Q: A phenylalanine on a strand, with helices and loops nearby, marks a site on a ketosteroid isomerase-like protein from Streptomonospora. That protein is the target for a 77-residue minibinder.

Target sequence: MTESASVVESAPPKPPVRATEERTRAFLAALESKDLAQLENTLHPDATLTIPLAPSGDPEPFGRFEGKEQVLGYFRGITEIMARIEFADLRVSVTADAATSFVQAKGNFTTPDDRPYPNVYVLRADWSDGKLIAVEEYANPVTFAKHFGVPIG

Starting binder: MKLKVISKARKKDGIYTFDAEDEDGKLYRAFAFATKEDPDRFNKALVFPVDENGEPTNGFFITKRDELSFKDPKEIQ

In silico complex, binder last:
Amino acid sequence: MTESASVVESAPPKPPVRATEERTRAFLAALESKDLAQLENTLHPDATLTIPLAPSGDPEPFGRFEGKEQVLGYFRGITEIMARIEFADLRVSVTADAATSFVQAKGNFTTPDDRPYPNVYVLRADWSDGKLIAVEEYANPVTFAKHFGVPIG
Amino acid sequence: MKLKVISKARKKDGIYTFDAEDEDGKLYRAFAFATKEDPDRFNKALVFPVDENGEPTNGFFITKRDELSFKDPKEIQ
């Protein structure tokens, strides 16, 4: 007589596109709440993050972080620099294959000196096995440079 | 990575700008943001590699607080 195997309770999988949208929104919420543990859990071990638009106008990326450790280091830096992280007017779009999501948002951010840092964002996020494997962060580099005192041109 | 602060910091509009050097002698330009609690101190900096002309270039990173060796920006002046 075969003993009944223990039943692993699981919900049916969400449609892949809906799951990617939910993961994308959860990623942004983790940034807003500065939840580094959740951000670390979200990242694929081989994750990359690229910031393509430089205040200099050079076509080379303004920033590039390779591997989970460097990407998490970038998130740690951003969450320490910003007093408030809030993505306003948020729109999330997901590709038909559910592998890529795009975020459009305004950044209702402040730095610790209470100065507003309102930038505009498009993020491309690539997902592999439910983990964030690549981010491309597009923001207005002039707004960044003016706020942080970085040279333009 | 540990960076040694090697220049006098300039402060303008709440931002400190200064030079730093890693253990291999590579040079960096740092832009640090004063805190609300103490406008004469900072805990974080945007750090850029420096090109052959001494200008900040791409590939920036953000310091962890304990990666910079200096006492106080005012003492660097």

What kind of evidence is there?

A: Every structure and outcome here is computed, not measured. Each candidate is compared with the template, the best design so far. The first template is the starting binder, which has no reliable placement on the target.

Q: If the template acquires G14→N, which way would binding move?

A: Probably nowhere; the prediction stays flat. This candidate can be placed, with the new asparagine in a binder loop resting against target D113, but that brings no clear advantage. Glycine stays.

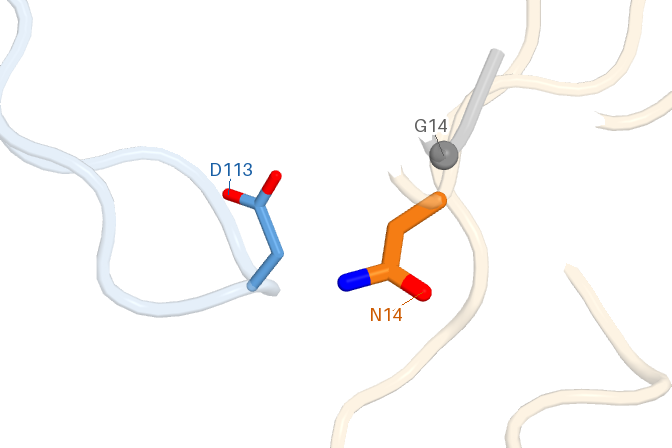
G14→N beside target D113, with the old residue in gray, the new one in orange and the target in blue. These views use one predicted model apiece and draw its polar contacts as dashes; the description keeps to bonds found in a majority of the models.

Q: Assuming a candidate with P56→V and F60→I were built, would it beat the template?

A: Probably not; it is predicted to fall short. The binder's loop gives up a rigid proline and an aromatic ring for branched side chains. Neither design settles into a dependable pose, so contacts cannot say which mutation costs more.

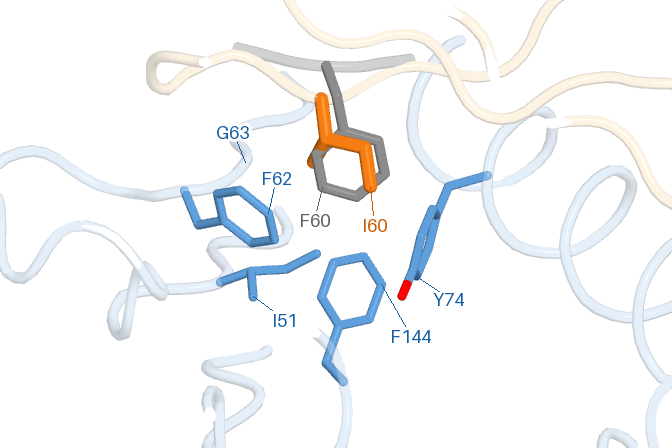
F60→I with target I51, F62, G63, Y74 and F144.

Q: Can D13→A with F60→M be regarded as beneficial?

A: No, the pair is predicted to be detrimental. Both are loop mutations, and placement remains uncertain. Removing binder F60 again accompanies a decline, which hints that its ring is useful, though neither candidate changes it alone.

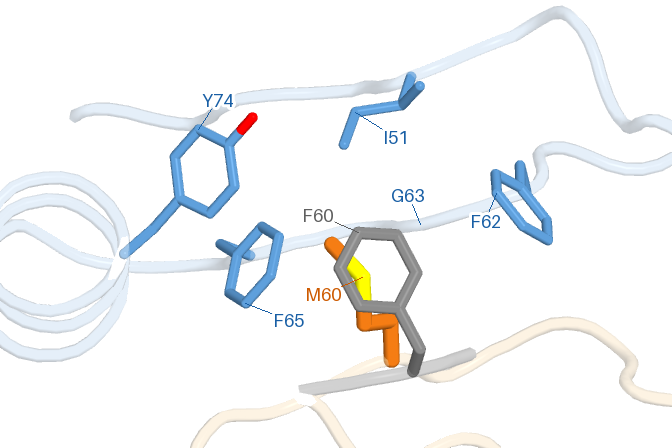
F60→M with target I51, F62, G63, F65 and Y74.

Q: How would binding shift if the binder took on N58→M?

A: It is expected to weaken. A short loop amide that can form hydrogen bonds becomes a longer, nonpolar chain. That amide may matter, but there is no trustworthy pose to confirm it.

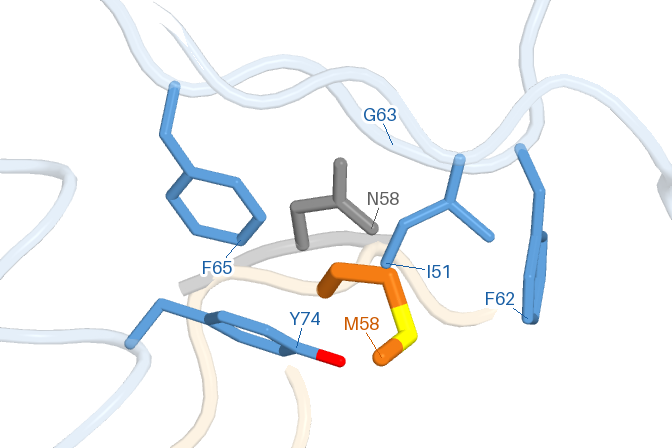
N58→M near target I51, F62, G63, F65 and Y74, with the old binder laid onto the new pose.

Q: Suppose the template acquires K36→N and L46→H. Where does binding go?

A: Downward, by the prediction. A binder loop loses a positive charge, and the fourth strand trades a hydrophobic side chain for a polar ring. Either could hurt, and with neither design reliably placed, the cause stays open. The starting binder remains the template.

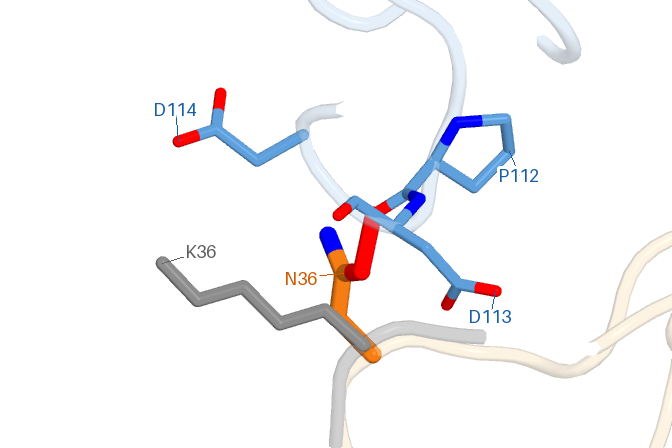
K36→N with target P112, D113 and D114.

Q: Would a candidate carrying N43→T and F48→L outdo the template?

A: Most likely, yes; it is predicted to bind better and becomes the template. The binder now has a defined pose, with L48 on its fourth strand lying against target F62, the strand phenylalanine. Binder T43, in a loop, makes no lasting contact. Leucine may fit beside the target's ring more easily than a second ring does, but this comparison alone cannot divide the credit.

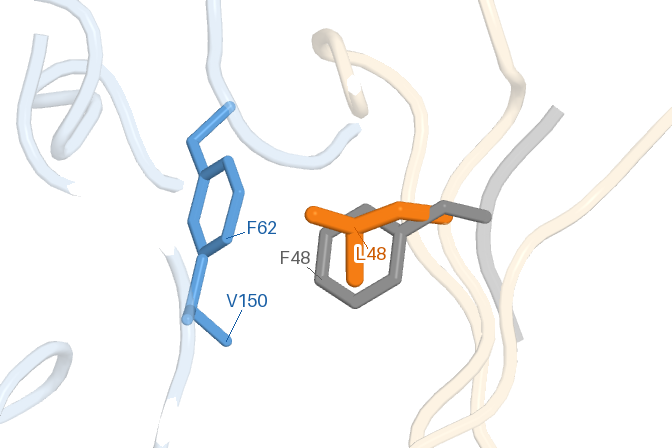
F48→L with target F62 and V150.

Q: Does the reversal, L48→F, count as beneficial for engaging the target?

A: No, it is computed to be detrimental. Leucine's contact with target F62 gives way to an uncertain pose, even though binder T43 is still present. This isolates position 48 and suggests that the smaller, more flexible side chain helps the two surfaces meet. Leucine stays.

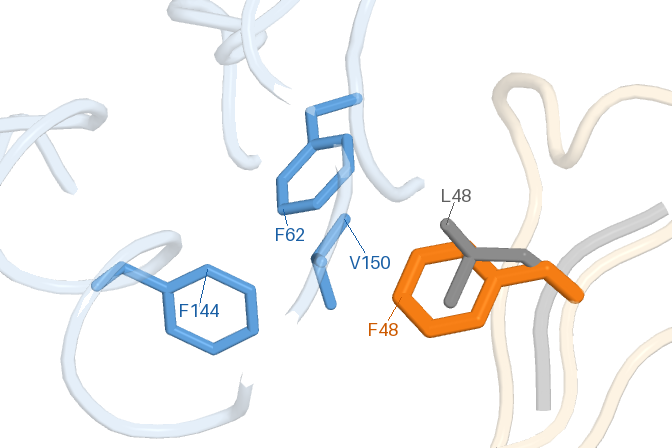
L48→F with target F62, F144 and V150.

Q: What happens to binding if the binder takes on K64→S?

A: It is predicted to strengthen, and serine joins the template. Neither residue at this position on the fifth strand holds a steady contact with the target, so the contacts do not explain the gain.

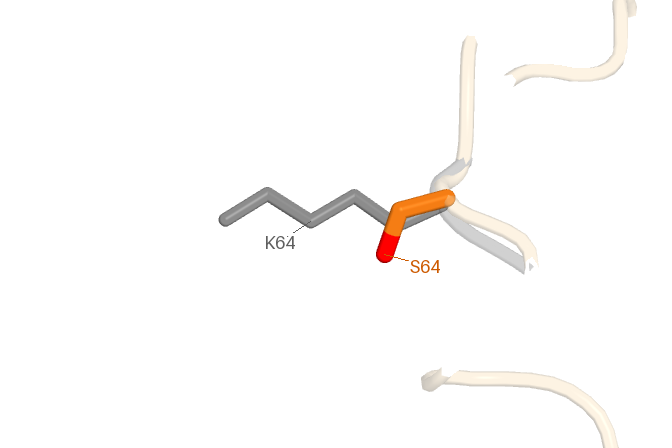
K64→S, with no target residue close enough to be drawn.

Q: If N58→Q and I62→T arrive together, in which direction would binding move?

A: Sharply downward, the prediction says. In the template, binder N58 hydrogen-bonds to the backbone of target E60 and rests against target P61 and F62. Binder I62, on the fifth strand, sits against the target helix at Y74, G77 and I78. With both mutations, the pose becomes unreliable. Glutamine may carry its amide too far for the backbone bond, and threonine puts a hydroxyl on a largely nonpolar patch. Either or both could be responsible.

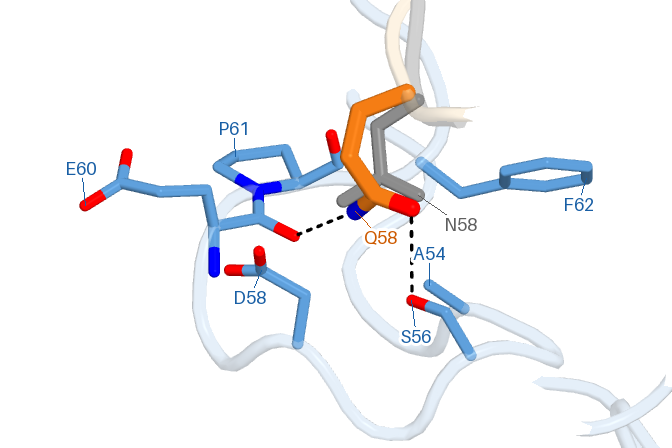
N58→Q with target A54, S56, D58, E60, P61 and F62.

Q: Were a candidate built with T57→M and I62→V, would it surpass the template?

A: Probably not; its modelled binding is weaker. Binder T57 only grazes target F62 from its loop, and methionine finds no stable partner. Valine touches target G77 and I81 but lacks isoleucine's contacts with Y74 and I78. The backbone hydrogen bond between binder F60 and target F62 also disappears. Thinner coverage of the helix is a plausible cause, though the two mutations are not separated.

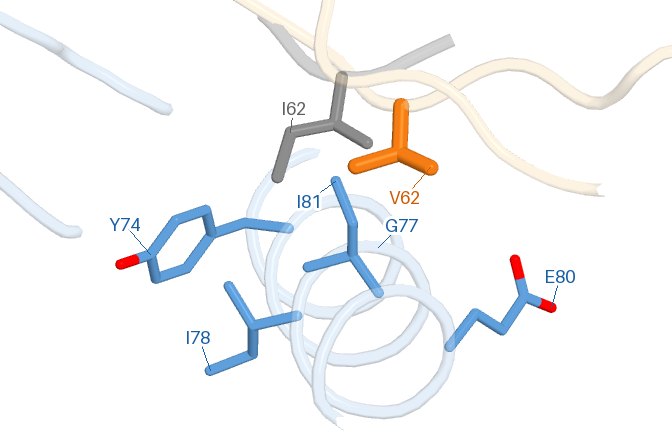
I62→V with target Y74, G77, I78, E80 and I81.

Q: Can I62→F on its own be considered beneficial?

A: No, it is predicted to be inconsequential. The ring keeps the contacts with target Y74, G77 and I78 and also reaches I81. Binder N58 gains a hydrogen bond to the backbone of target P61, while binder F60 loses its backbone bond to target F62. The gains and the loss may cancel. The helix seems to tolerate a larger hydrophobic partner, but the template keeps isoleucine.

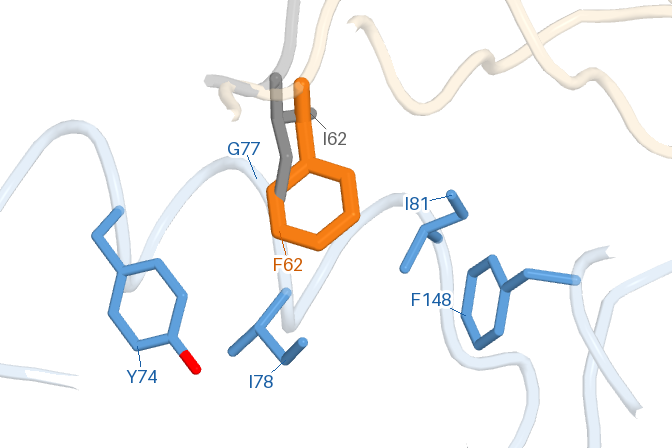
I62→F with target Y74, G77, I78, I81 and F148.

Q: How would binding respond to F33→I together with N53→K?

A: It is expected to strengthen greatly, and both mutations enter the template. On the binder's third strand, F33 lies against target T111, P112, D113, H147 and F148. Isoleucine keeps only T111, D113 and F148, while binder K36 gains a contact with target D113. A more compact side chain may let the neighboring binder loop settle against the target. Binder position 53, in another loop, has no persistent contact before or after, but its new charge could still contribute, so the credit belongs to the pair.

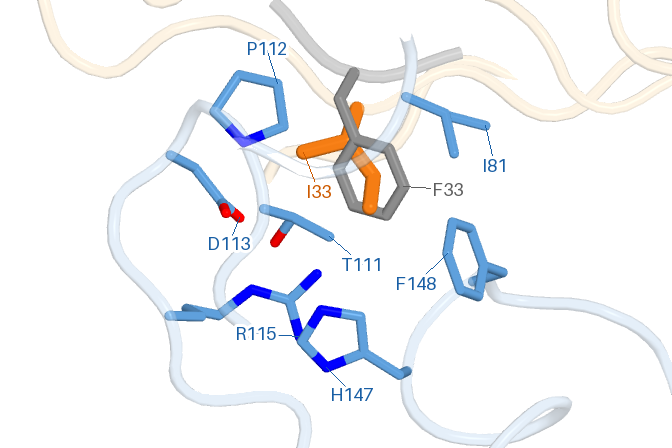
F33→I with target I81, T111, P112, D113, R115, H147 and F148.

Q: Imagine the template acquiring K36→P. Which way does binding go?

A: Downward, according to the prediction. This loop lysine makes a backbone hydrogen bond with target P112, lies along target D113 and D114, and forms a salt bridge with D114. Proline merely rests against P112. It has neither a positive charge nor a backbone amide hydrogen, which probably makes it a poor partner for this acidic stretch. Lysine stays.

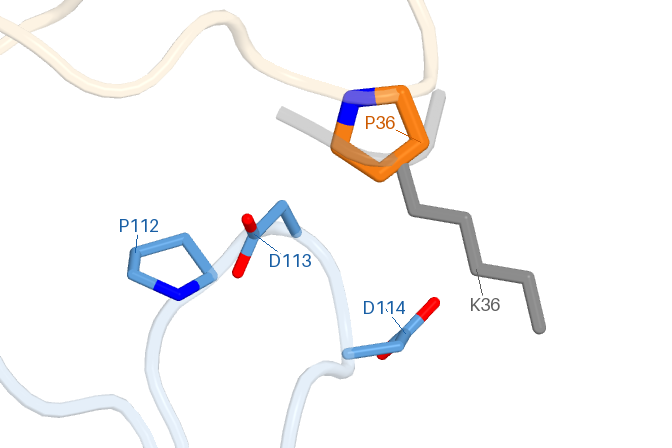
K36→P with target P112, D113 and D114.

Q: Assuming the K44→A candidate were built, would it beat the template?

A: Most likely, yes; computed binding improves, and alanine is carried forward. From the fourth strand, both residues touch target E80 and I81. With alanine there, neighboring binder T43 gains a hydrogen bond to the backbone of target E80. Lysine beside glutamate might look attractive, but this pair shows no salt bridge, and trimming the long chain may allow a closer approach to the helix.

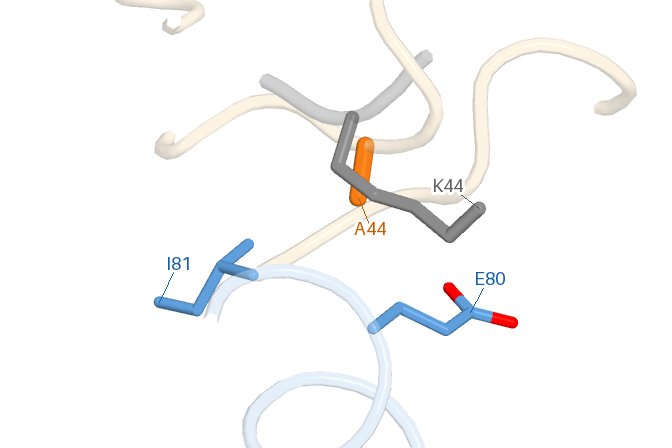
K44→A with target E80 and I81.

Q: Is T35→N beneficial for engaging the target?

A: No, it makes no real difference in the prediction. Threonine in this binder loop leans on target P112, whereas asparagine only brushes it. That side-chain contact appears to matter little, and threonine remains.

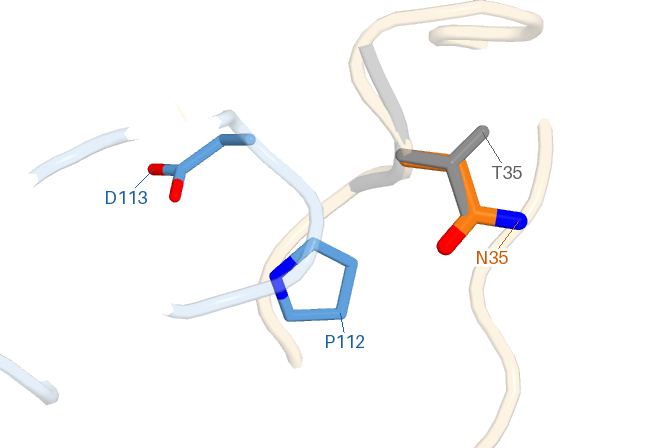
T35→N with target P112 and D113.

Q: How would binding shift with I6→L and T43→P?

A: It is not expected to shift. Binder position 6, in a loop, has no lasting contact with either side chain. At position 43, proline gives up the hydrogen bond to the backbone of target E80 and meets target P112 instead. One contact may compensate for the other, although the paired mutation leaves that uncertain. The template is unchanged.

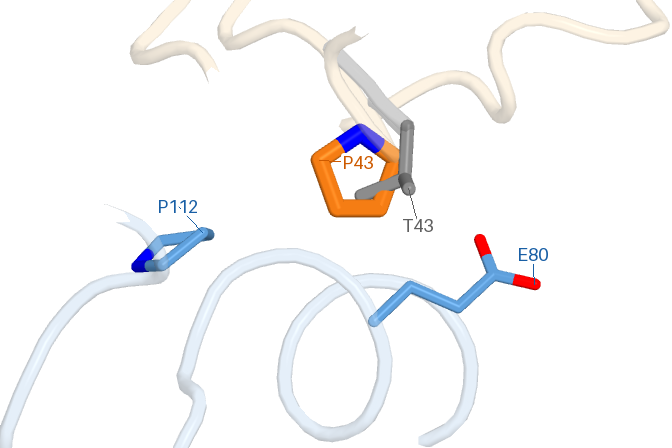
T43→P with target E80 and P112.

Q: Which design comes out best overall?

A: The one carrying F33→I, N43→T, K44→A, F48→L, N53→K and K64→S. It is predicted to bind far better than the starting binder, and its interface is modelled with confidence.

Final binder: MKLKVISKARKKDGIYTFDAEDEDGKLYRAFAIATKEDPDRFTAALVLPVDEKGEPTNGFFITSRDELSFKDPKEIQ

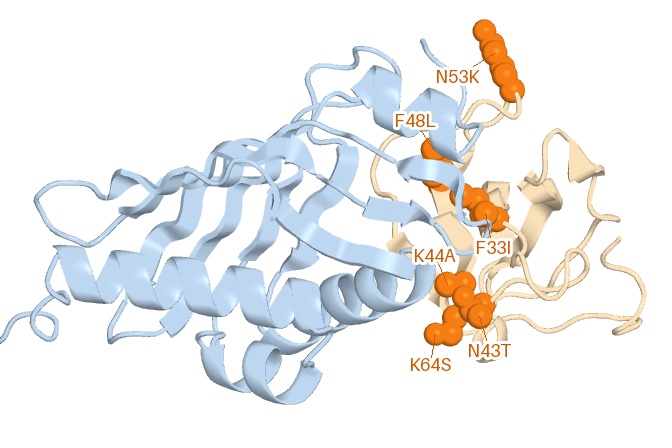
The whole final complex, with the target in pale blue, the binder in pale orange and the side chains that differ from the start as orange spheres.

Q: What does this target want from a binder?

A: The predictions favor hydrophobic side chains of well-matched size, supported by backbone hydrogen bonds. Target F62 is central. Binder G59 and F60 bond to its backbone, binder L48 lies against it, and F60 also covers target I51, G63, F65 and Y74. Beside them, the short amide of binder N58 suits the backbone of target E60 and P61.

Along the target helix from Y74 to I81, they favor isoleucine or phenylalanine at binder position 62 and a small alanine at 44. Around target F144 and F148, binder I15, I33 and L46 supply nonpolar cover, which binder F31 and P56 extend to target P151. The acidic stretch at target D113 and D114 suits binder K36. Binder positions 14, 35 and 43 appear more forgiving.

The predictions argue against phenylalanine at binder position 48, proline at 36 and methionine at 58. More tentatively, since the evidence comes from paired mutations, they also discourage removing the ring at 60, lengthening the amide at 58, shrinking 62, making 46 or 62 polar, and keeping a bulky ring at 33.